Client: The target is tRNA-uridine aminocarboxypropyltransferase: MRIHKVHQLHKERLARSSKPFNARGANVNRCEFCQVHKDHCICEYQPETTSDAAFLLIMFDTEVLKPSNTGKLIADVIPETHAYLWSRTEPSEEMLALLNNEAYQPFVVFPEEQIEDKSLVRNEVIMEEGKTPLFILLDGSWREAGRMYRKSPYLHQLPVLSFKSEQLSNYIMRKASKDHQLATAEVASLVLDLFGEQQNARHLEHWFELFREHYLYSKRPVKGAERGMGLKRLIEFRTNLKVNNEI

The starting minibinder is: MSEYDKELDKMTDRFFDILLKNGFPEEDINWILYLIEDKGIGLEKAREMAKNATDEEVFEFLKKIFDKYQ

Co-folded model of the target and the binder:
Amino acid sequence: MRIHKVHQLHKERLARSSKPFNARGANVNRCEFCQVHKDHCICEYQPETTSDAAFLLIMFDTEVLKPSNTGKLIADVIPETHAYLWSRTEPSEEMLALLNNEAYQPFVVFPEEQIEDKSLVRNEVIMEEGKTPLFILLDGSWREAGRMYRKSPYLHQLPVLSFKSEQLSNYIMRKASKDHQLATAEVASLVLDLFGEQQNARHLEHWFELFREHYLYSKRPVKGAERGMGLKRLIEFRTNLKVNNEI
Amino acid sequence: MSEYDKELDKMTDRFFDILLKNGFPEEDINWILYLIEDKGIGLEKAREMAKNATDEEVFEFLKKIFDKYQ
């Protein structure tokens, strides 16, 4: 299993917590990396991929501590995933240097409805020659993400990548879900689709489904017929991926 | 953004500034705001105080939440 920046941020932030975690959960143990209960750990199935995209996760402080966080799933799938804890008062100098690095073409992934300067809004990824896209995701609740954007002046002059209503509707129909709010990992899969990395987008979606299934095992009773379907679909996808790449 | 969402943004901005001025580290401020917004702890009183209370009264309220739930 590859260790990444979100794993490191979680460990560092947990060590600084003034409140002990798991003090009352001695009978419930979570994996250090995927945060799923150890009996249902998914880490042995972590994807191995290549991608021409870079991601920057700007994570709300308390989000990195949540076992349900899906930002880590992006870093699991996409090798070049940068991550930093958001600070309202002292943004990371390393993060700011990344945003100013001319090898990258940054896009803040954000709803256009919240953007005042509509000239910044993009619905397609049009790349300048020789640059790597840097897809910037604000990882937190919808209110936390809005606050991070509003309080981060260094993002306000960057292009904003937004999805058209049709793209969102097509995703929701394919998922057959009534969930109207997308998890951060789902947003990233839509970004990968828009960038043309459909195989990586599907891989991330299967990875997200496996995570959600195993995360819920310790929180809700799961009856036999639906148990293990996420893993079966992921393995089936990987099998089909190998066949298609050999043809 | 709803009028309710705008009210909460103003509330959390004010609370952040009060706690920061009183020497709270940002991570503790974020925790207090998480308890109020996400867990709903004292949310209705917080909304009322954001409109009507002095900074000193707000600080004492927020400190009580922090002390109780840290």

Consultant: All structures and binding outcomes here are computed predictions, not measurements.

Client: In the first trial, does L8I/D9E/Y34E tighten or loosen the modelled complex?

Consultant: It tightens it. On the binder's first helix, Glu9 keeps the salt bridge to target Arg150 and adds target Arg147, pairing an acid with a positive patch. That may outweigh the losses: Ile8 only grazes target Arg143, Glu34 gives up the tyrosine's contact with target Lys66, and binder Asp17 lets go of target Arg88. All three substitutions carry forward as the current lead.

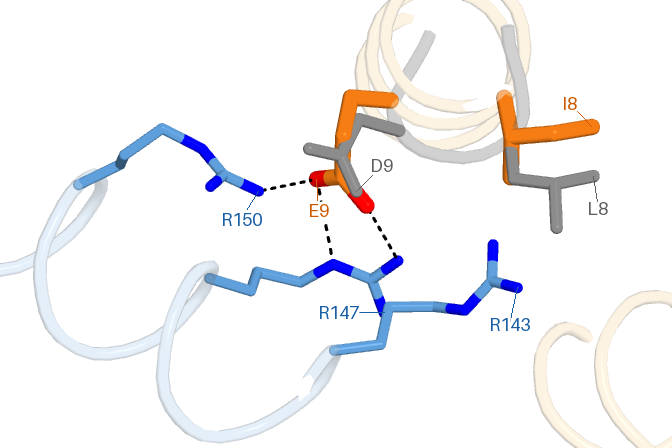
D9E and L8I near target Arg143, Arg147 and Arg150, with old side chains gray, new ones orange and target residues blue. Here and below, any dashes link polar atoms that lie close in one sampled model; some don't hold up in repeat predictions, and the text doesn't count them.

Client: Should F16Y/L20A/E37Y bind worse than the current lead?

Consultant: Yes, far worse by prediction, and no reliable pose emerges. In the lead, binder Phe16 and Leu20 rest against the target loop carrying Arg88 and Thr89, while second-helix Glu37 pairs with target Arg143 and Arg147. Disturbing that nonpolar cover while removing a charge probably costs too much.

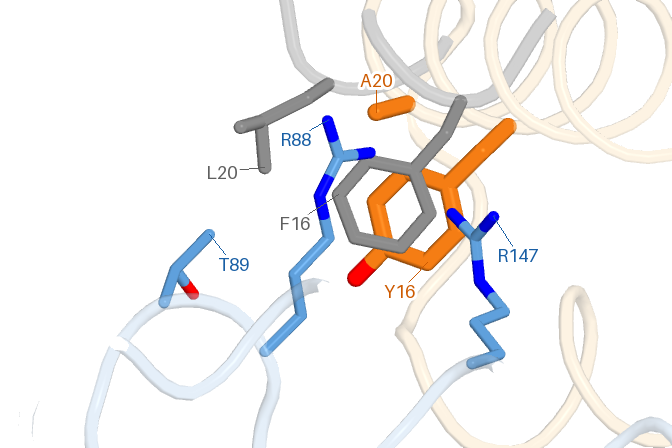
F16Y and L20A with target Arg88, Thr89 and Arg147.

Client: Is the design a worse binder after D5E/T12N?

Consultant: No, it is predicted to bind better. On the first helix, Asp5 has no stable contact in the lead, whereas the longer Glu5 reaches target Trp142. Thr12 only brushes target Arg147, but Asn12 lies against it and hydrogen-bonds to target Arg88, a good job for an amide oxygen. Either could help, and both join the current lead.

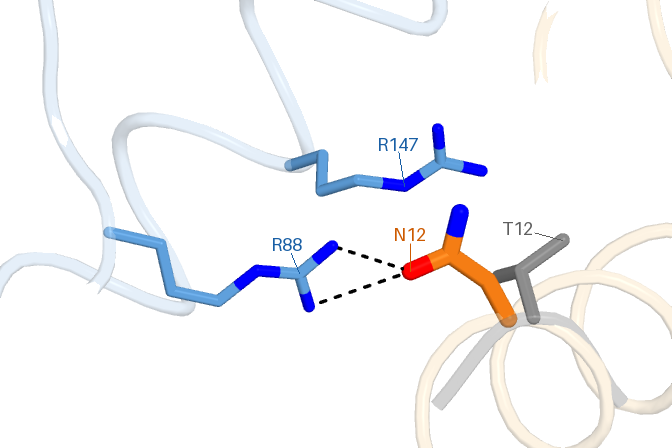
T12N with target Arg88 and Arg147.

Client: Does F16L/E27M make it a weaker binder?

Consultant: Yes, weaker in the model. Leu16 still meets target Arg88 but misses target Thr89, perhaps for lack of the broad ring. On the second helix, Met27 settles against target Arg13, escaping the old repulsion from target Asp61 but forfeiting a salt bridge to target Arg16. The lead stays.

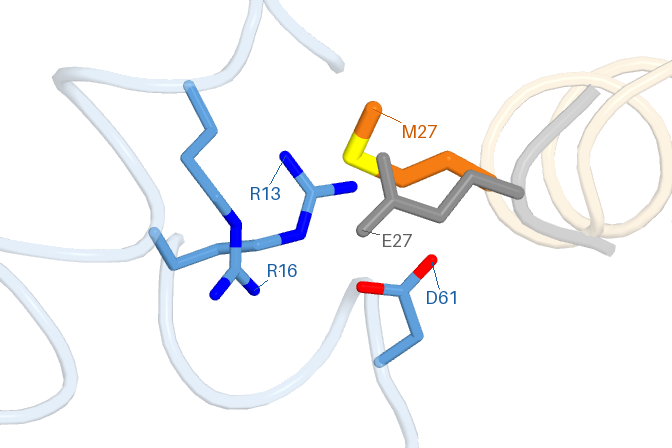
E27M with target Arg13, Arg16 and Asp61.

Client: What would you expect E9D/N12Y/K39E to do to binding?

Consultant: Probably weaken it. Asp9 keeps its salt bridges and adds target Lys151, so the other substitutions look more suspect. Tyr12 stays against target Arg147 but loses the hydrogen bond to target Arg88, and second-helix Glu39 drops the lysine's contact with target Phe21. New contacts elsewhere apparently do not compensate.

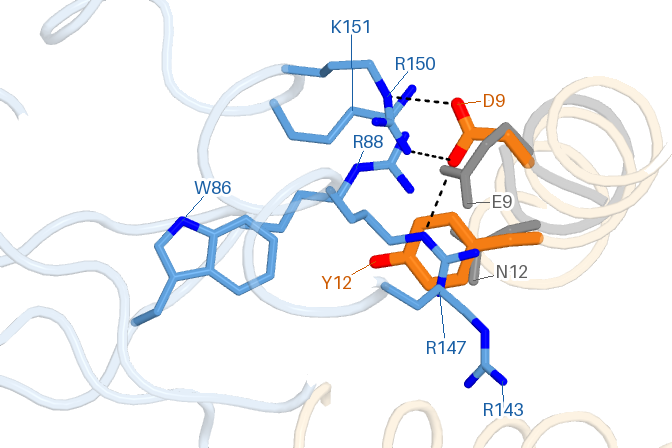
E9D and N12Y amid target Arg88, Arg147, Arg150 and Lys151.

Client: Does L20S/E26S/W31Q tighten or loosen the computed complex?

Consultant: It loosens it greatly, leaving no trustworthy pose. In the lead, second-helix Glu26 hydrogen-bonds to target Ser87 and Thr89 and to that loop's backbone, a network serine is probably too short and too neutral to hold. The variant also sheds nonpolar surface, where Leu20 meets target Thr89 and Trp31 meets target Lys19 and Phe21.

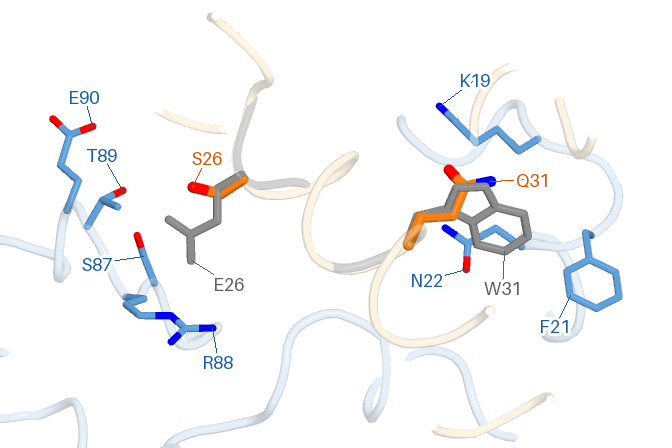
E26S and W31Q laid onto the earlier pose, near target Lys19, Phe21, Ser87, Arg88 and Thr89.

Client: Should the E27H/N30A variant bind worse than the current lead?

Consultant: No, the prediction is about the same. His27 gives up the salt bridge to target Arg16, but also removes an acid from beside target Asp61. Ala30 trades a hydrogen bond to that aspartate for nonpolar contact with target Phe60, and binder Glu34 picks up target Lys66. The exchanges seem to cancel, and the lead is unchanged.

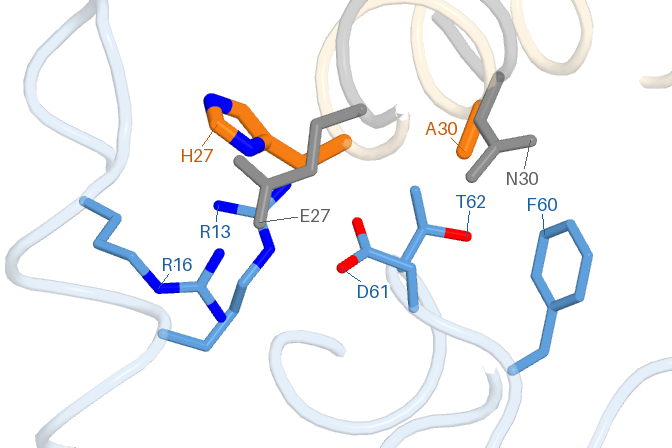
E27H and N30A with target Arg13, Arg16, Phe60 and Asp61.

Client: Is it a worse binder after D13N/E26A?

Consultant: Yes, predicted binding is far worse, and the binder cannot be placed with any certainty. Asn13 lacks the charge that pairs first-helix Asp13 with target Arg88 and Lys151, and Ala26 has no side-chain group to hydrogen-bond with the target's Ser87 loop. Either loss could be responsible.

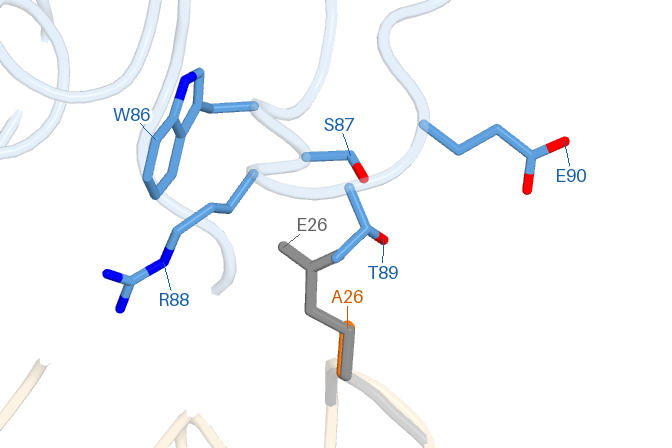
E26A laid onto the earlier pose, beside target Ser87, Arg88 and Thr89.

Client: Does F16L/E26D/E37V weaken binding?

Consultant: Yes, greatly in the prediction, with no dependable pose. Val37 cannot form salt bridges to target Arg143 and Arg147, while Leu16 and Asp26 shrink side chains that hold the target's Arg88 loop. Both regions probably suffer together.

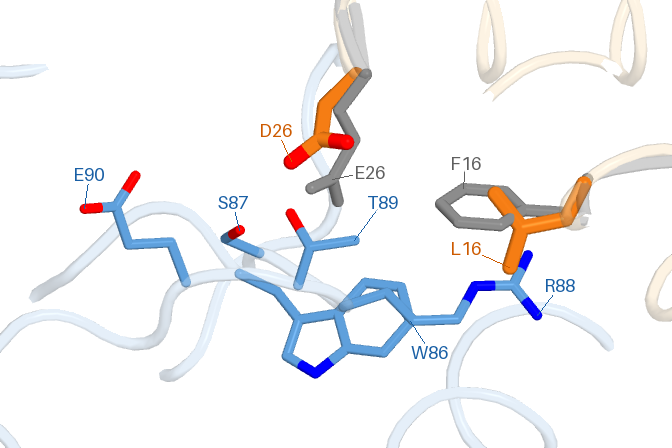
E26D and F16L laid onto the earlier pose, beside target Ser87, Arg88 and Thr89.

Client: What do you expect from N12W/E37D?

Consultant: Probably much weaker binding. Trp12 loses the hydrogen bond to target Arg88 and hardly meets target Arg147. The shorter Asp37 keeps target Arg143 but also loses Arg147, and neighbouring binder Asp38 lets go of Arg143. Releasing Arg147 from both helices may explain the drop, despite new salt bridges elsewhere.

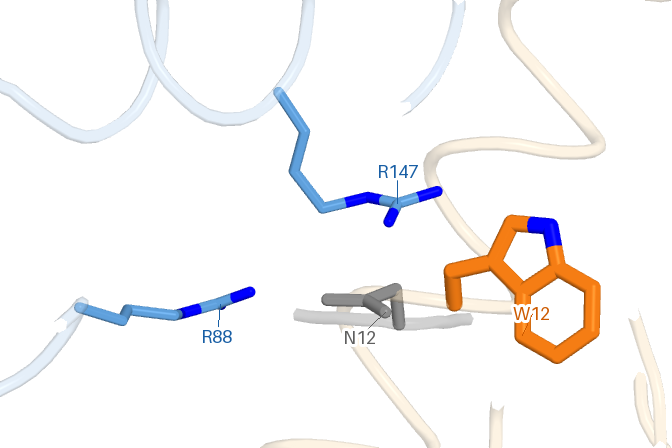
N12W with target Arg88 and Arg147.

Client: Does E5Q/L20F/E26D/E27L tighten or loosen the modelled complex?

Consultant: It loosens it sharply. Gln5 leaves target Trp142, and Leu27 swaps the salt bridge to target Arg16 for a nonpolar group against charged target Asp61. Phe20 still touches target Thr89. Asp26 keeps its hydrogen bonds but no longer nestles against target Ser87 and Arg88, so glutamate's extra carbon may matter, though no single cause stands out.

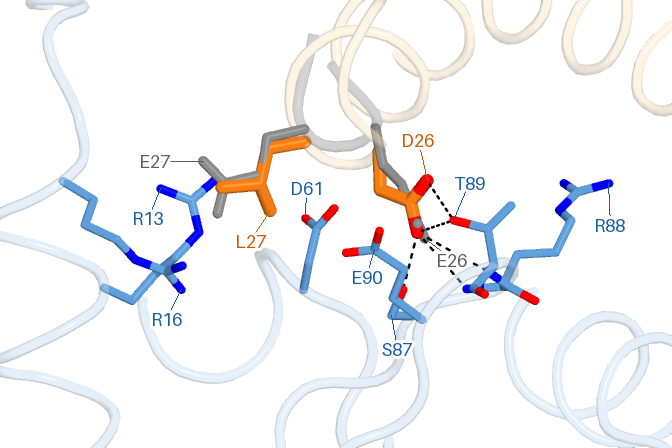
E26D and E27L with target Arg16, Asp61, Ser87, Arg88 and Thr89.

Client: Should F16D/E27Y/W31L/L35E bind worse than the current lead?

Consultant: Yes, far worse by prediction, and the pose shifts. Asp16 gains salt bridges to target Arg88 and Arg147 but leaves target Thr89, while binder Glu9 and Asn12 lose Arg147. Tyr27 forfeits the salt bridge to target Arg16, Leu31 loses target Lys19 and Phe21, and Glu35 finds no partner. Extra charge seems a poor replacement for aromatic contact here.

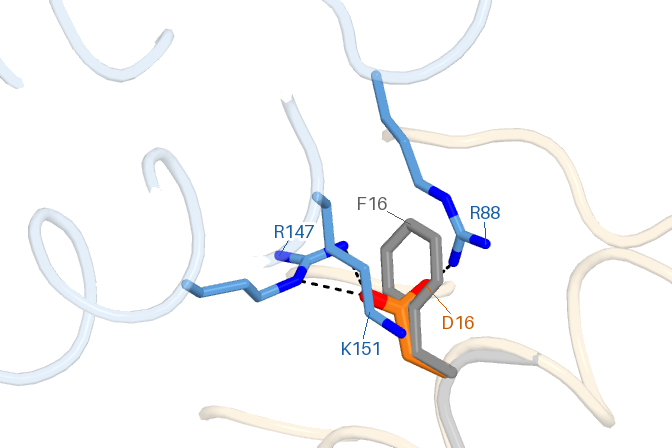
F16D with target Arg88, Arg147 and Lys151, the old binder laid onto the new pose.

Client: Is it a worse binder after E27H/N30A/D38E/L43I?

Consultant: No, it is predicted to bind better. His27 and Ala30 behave as before, when they made no overall difference, which points to the other substitutions. At the far end of the second helix, the longer Glu38 keeps the salt bridge to target Arg143 and adds a hydrogen bond to target Ser141, although it remains near negative target Glu144. Third-helix Ile43 has no lasting target contact, so Glu38 is the likelier contributor. All four enter the current lead.

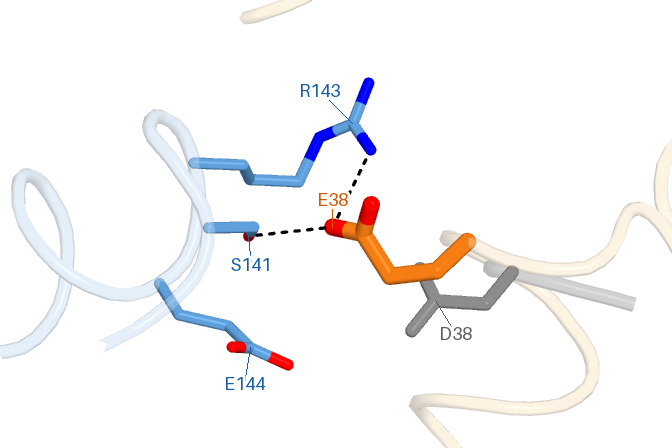
D38E with target Ser141, Arg143 and Glu144.

Client: Does H27D/E34F make it a weaker binder?

Consultant: Yes, weaker in the model. In the current lead, Glu34 hydrogen-bonds to target Thr62 and pairs with target Lys66; Phe34 touches both but can form neither bond. Asp27 restores the salt bridge to target Arg16 along with the repulsion from target Asp61. Since position 27 has tolerated that trade, I suspect Phe34 more.

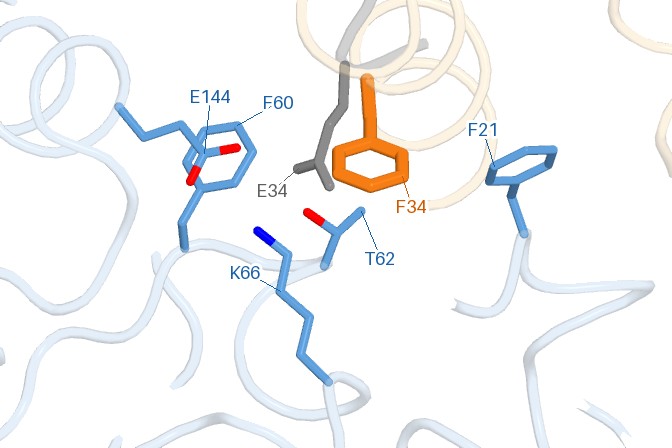
E34F with target Thr62, Lys66 and Glu144.

Client: What would you expect E5D/F16L/E26L to do?

Consultant: Probably weaken binding severely, and no credible pose appears. Leu26 cannot accept hydrogen bonds from the target's Ser87 loop, and Leu16 offers it less surface. Asp5 shortens a side chain that now meets target Trp142 and Arg143. The lead stays.

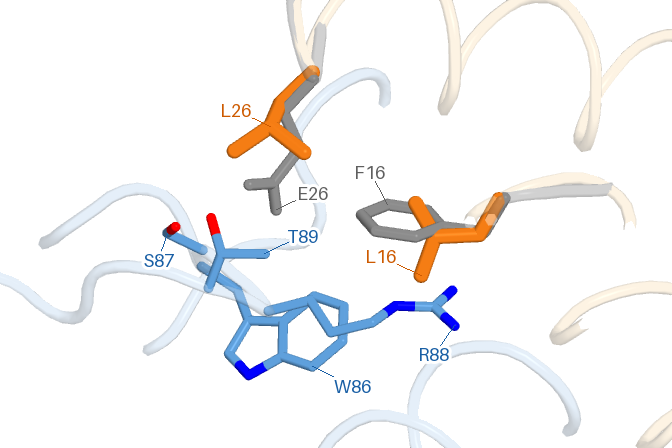
E26L and F16L laid onto the earlier pose, beside target Ser87, Arg88 and Thr89.

Client: Which design is best overall?

Consultant: The one carrying D5E/L8I/D9E/T12N/E27H/N30A/Y34E/D38E/L43I, predicted to bind far better than the start: MSEYEKEIEKMNDRFFDILLKNGFPEHDIAWILELIEEKGIGIEKAREMAKNATDEEVFEFLKKIFDKYQ

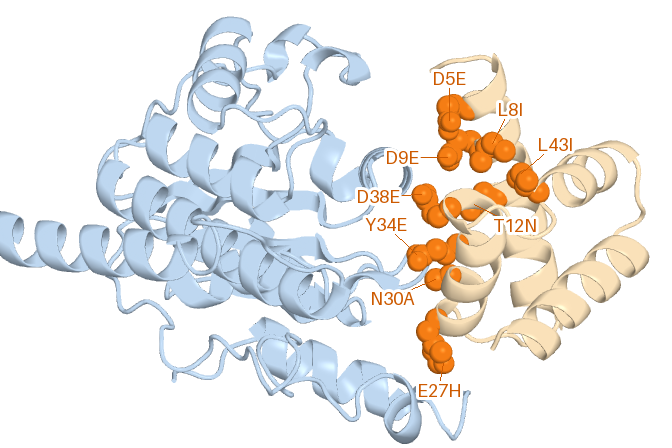
The whole final complex, target pale blue and binder pale orange, with side chains that differ from the start as orange spheres.

Client: What does this target want from a binder?

Consultant: The predictions favor acids facing its positive patch of Arg88, Arg143, Arg147, Arg150 and Lys151, supplied by binder Glu5, Glu9, Asp13, Glu37 and Glu38. At the target loop from Ser87 to Thr89, they favor binder Glu26 for hydrogen bonds, Phe16 for aromatic cover and the compact amide of Asn12. Binder Glu34 suits target Thr62 and Lys66, while positions 27 and 30 look more forgiving.

They disfavor replacing binder Glu26 or Glu37, even with aspartate, giving up Phe16 or Trp31, and putting large rings at position 12. Those substitutions always come with others, so individual blame is uncertain. More salt bridges alone do not ensure better predicted binding; the favored designs combine charge with close fit and hydrogen bonds.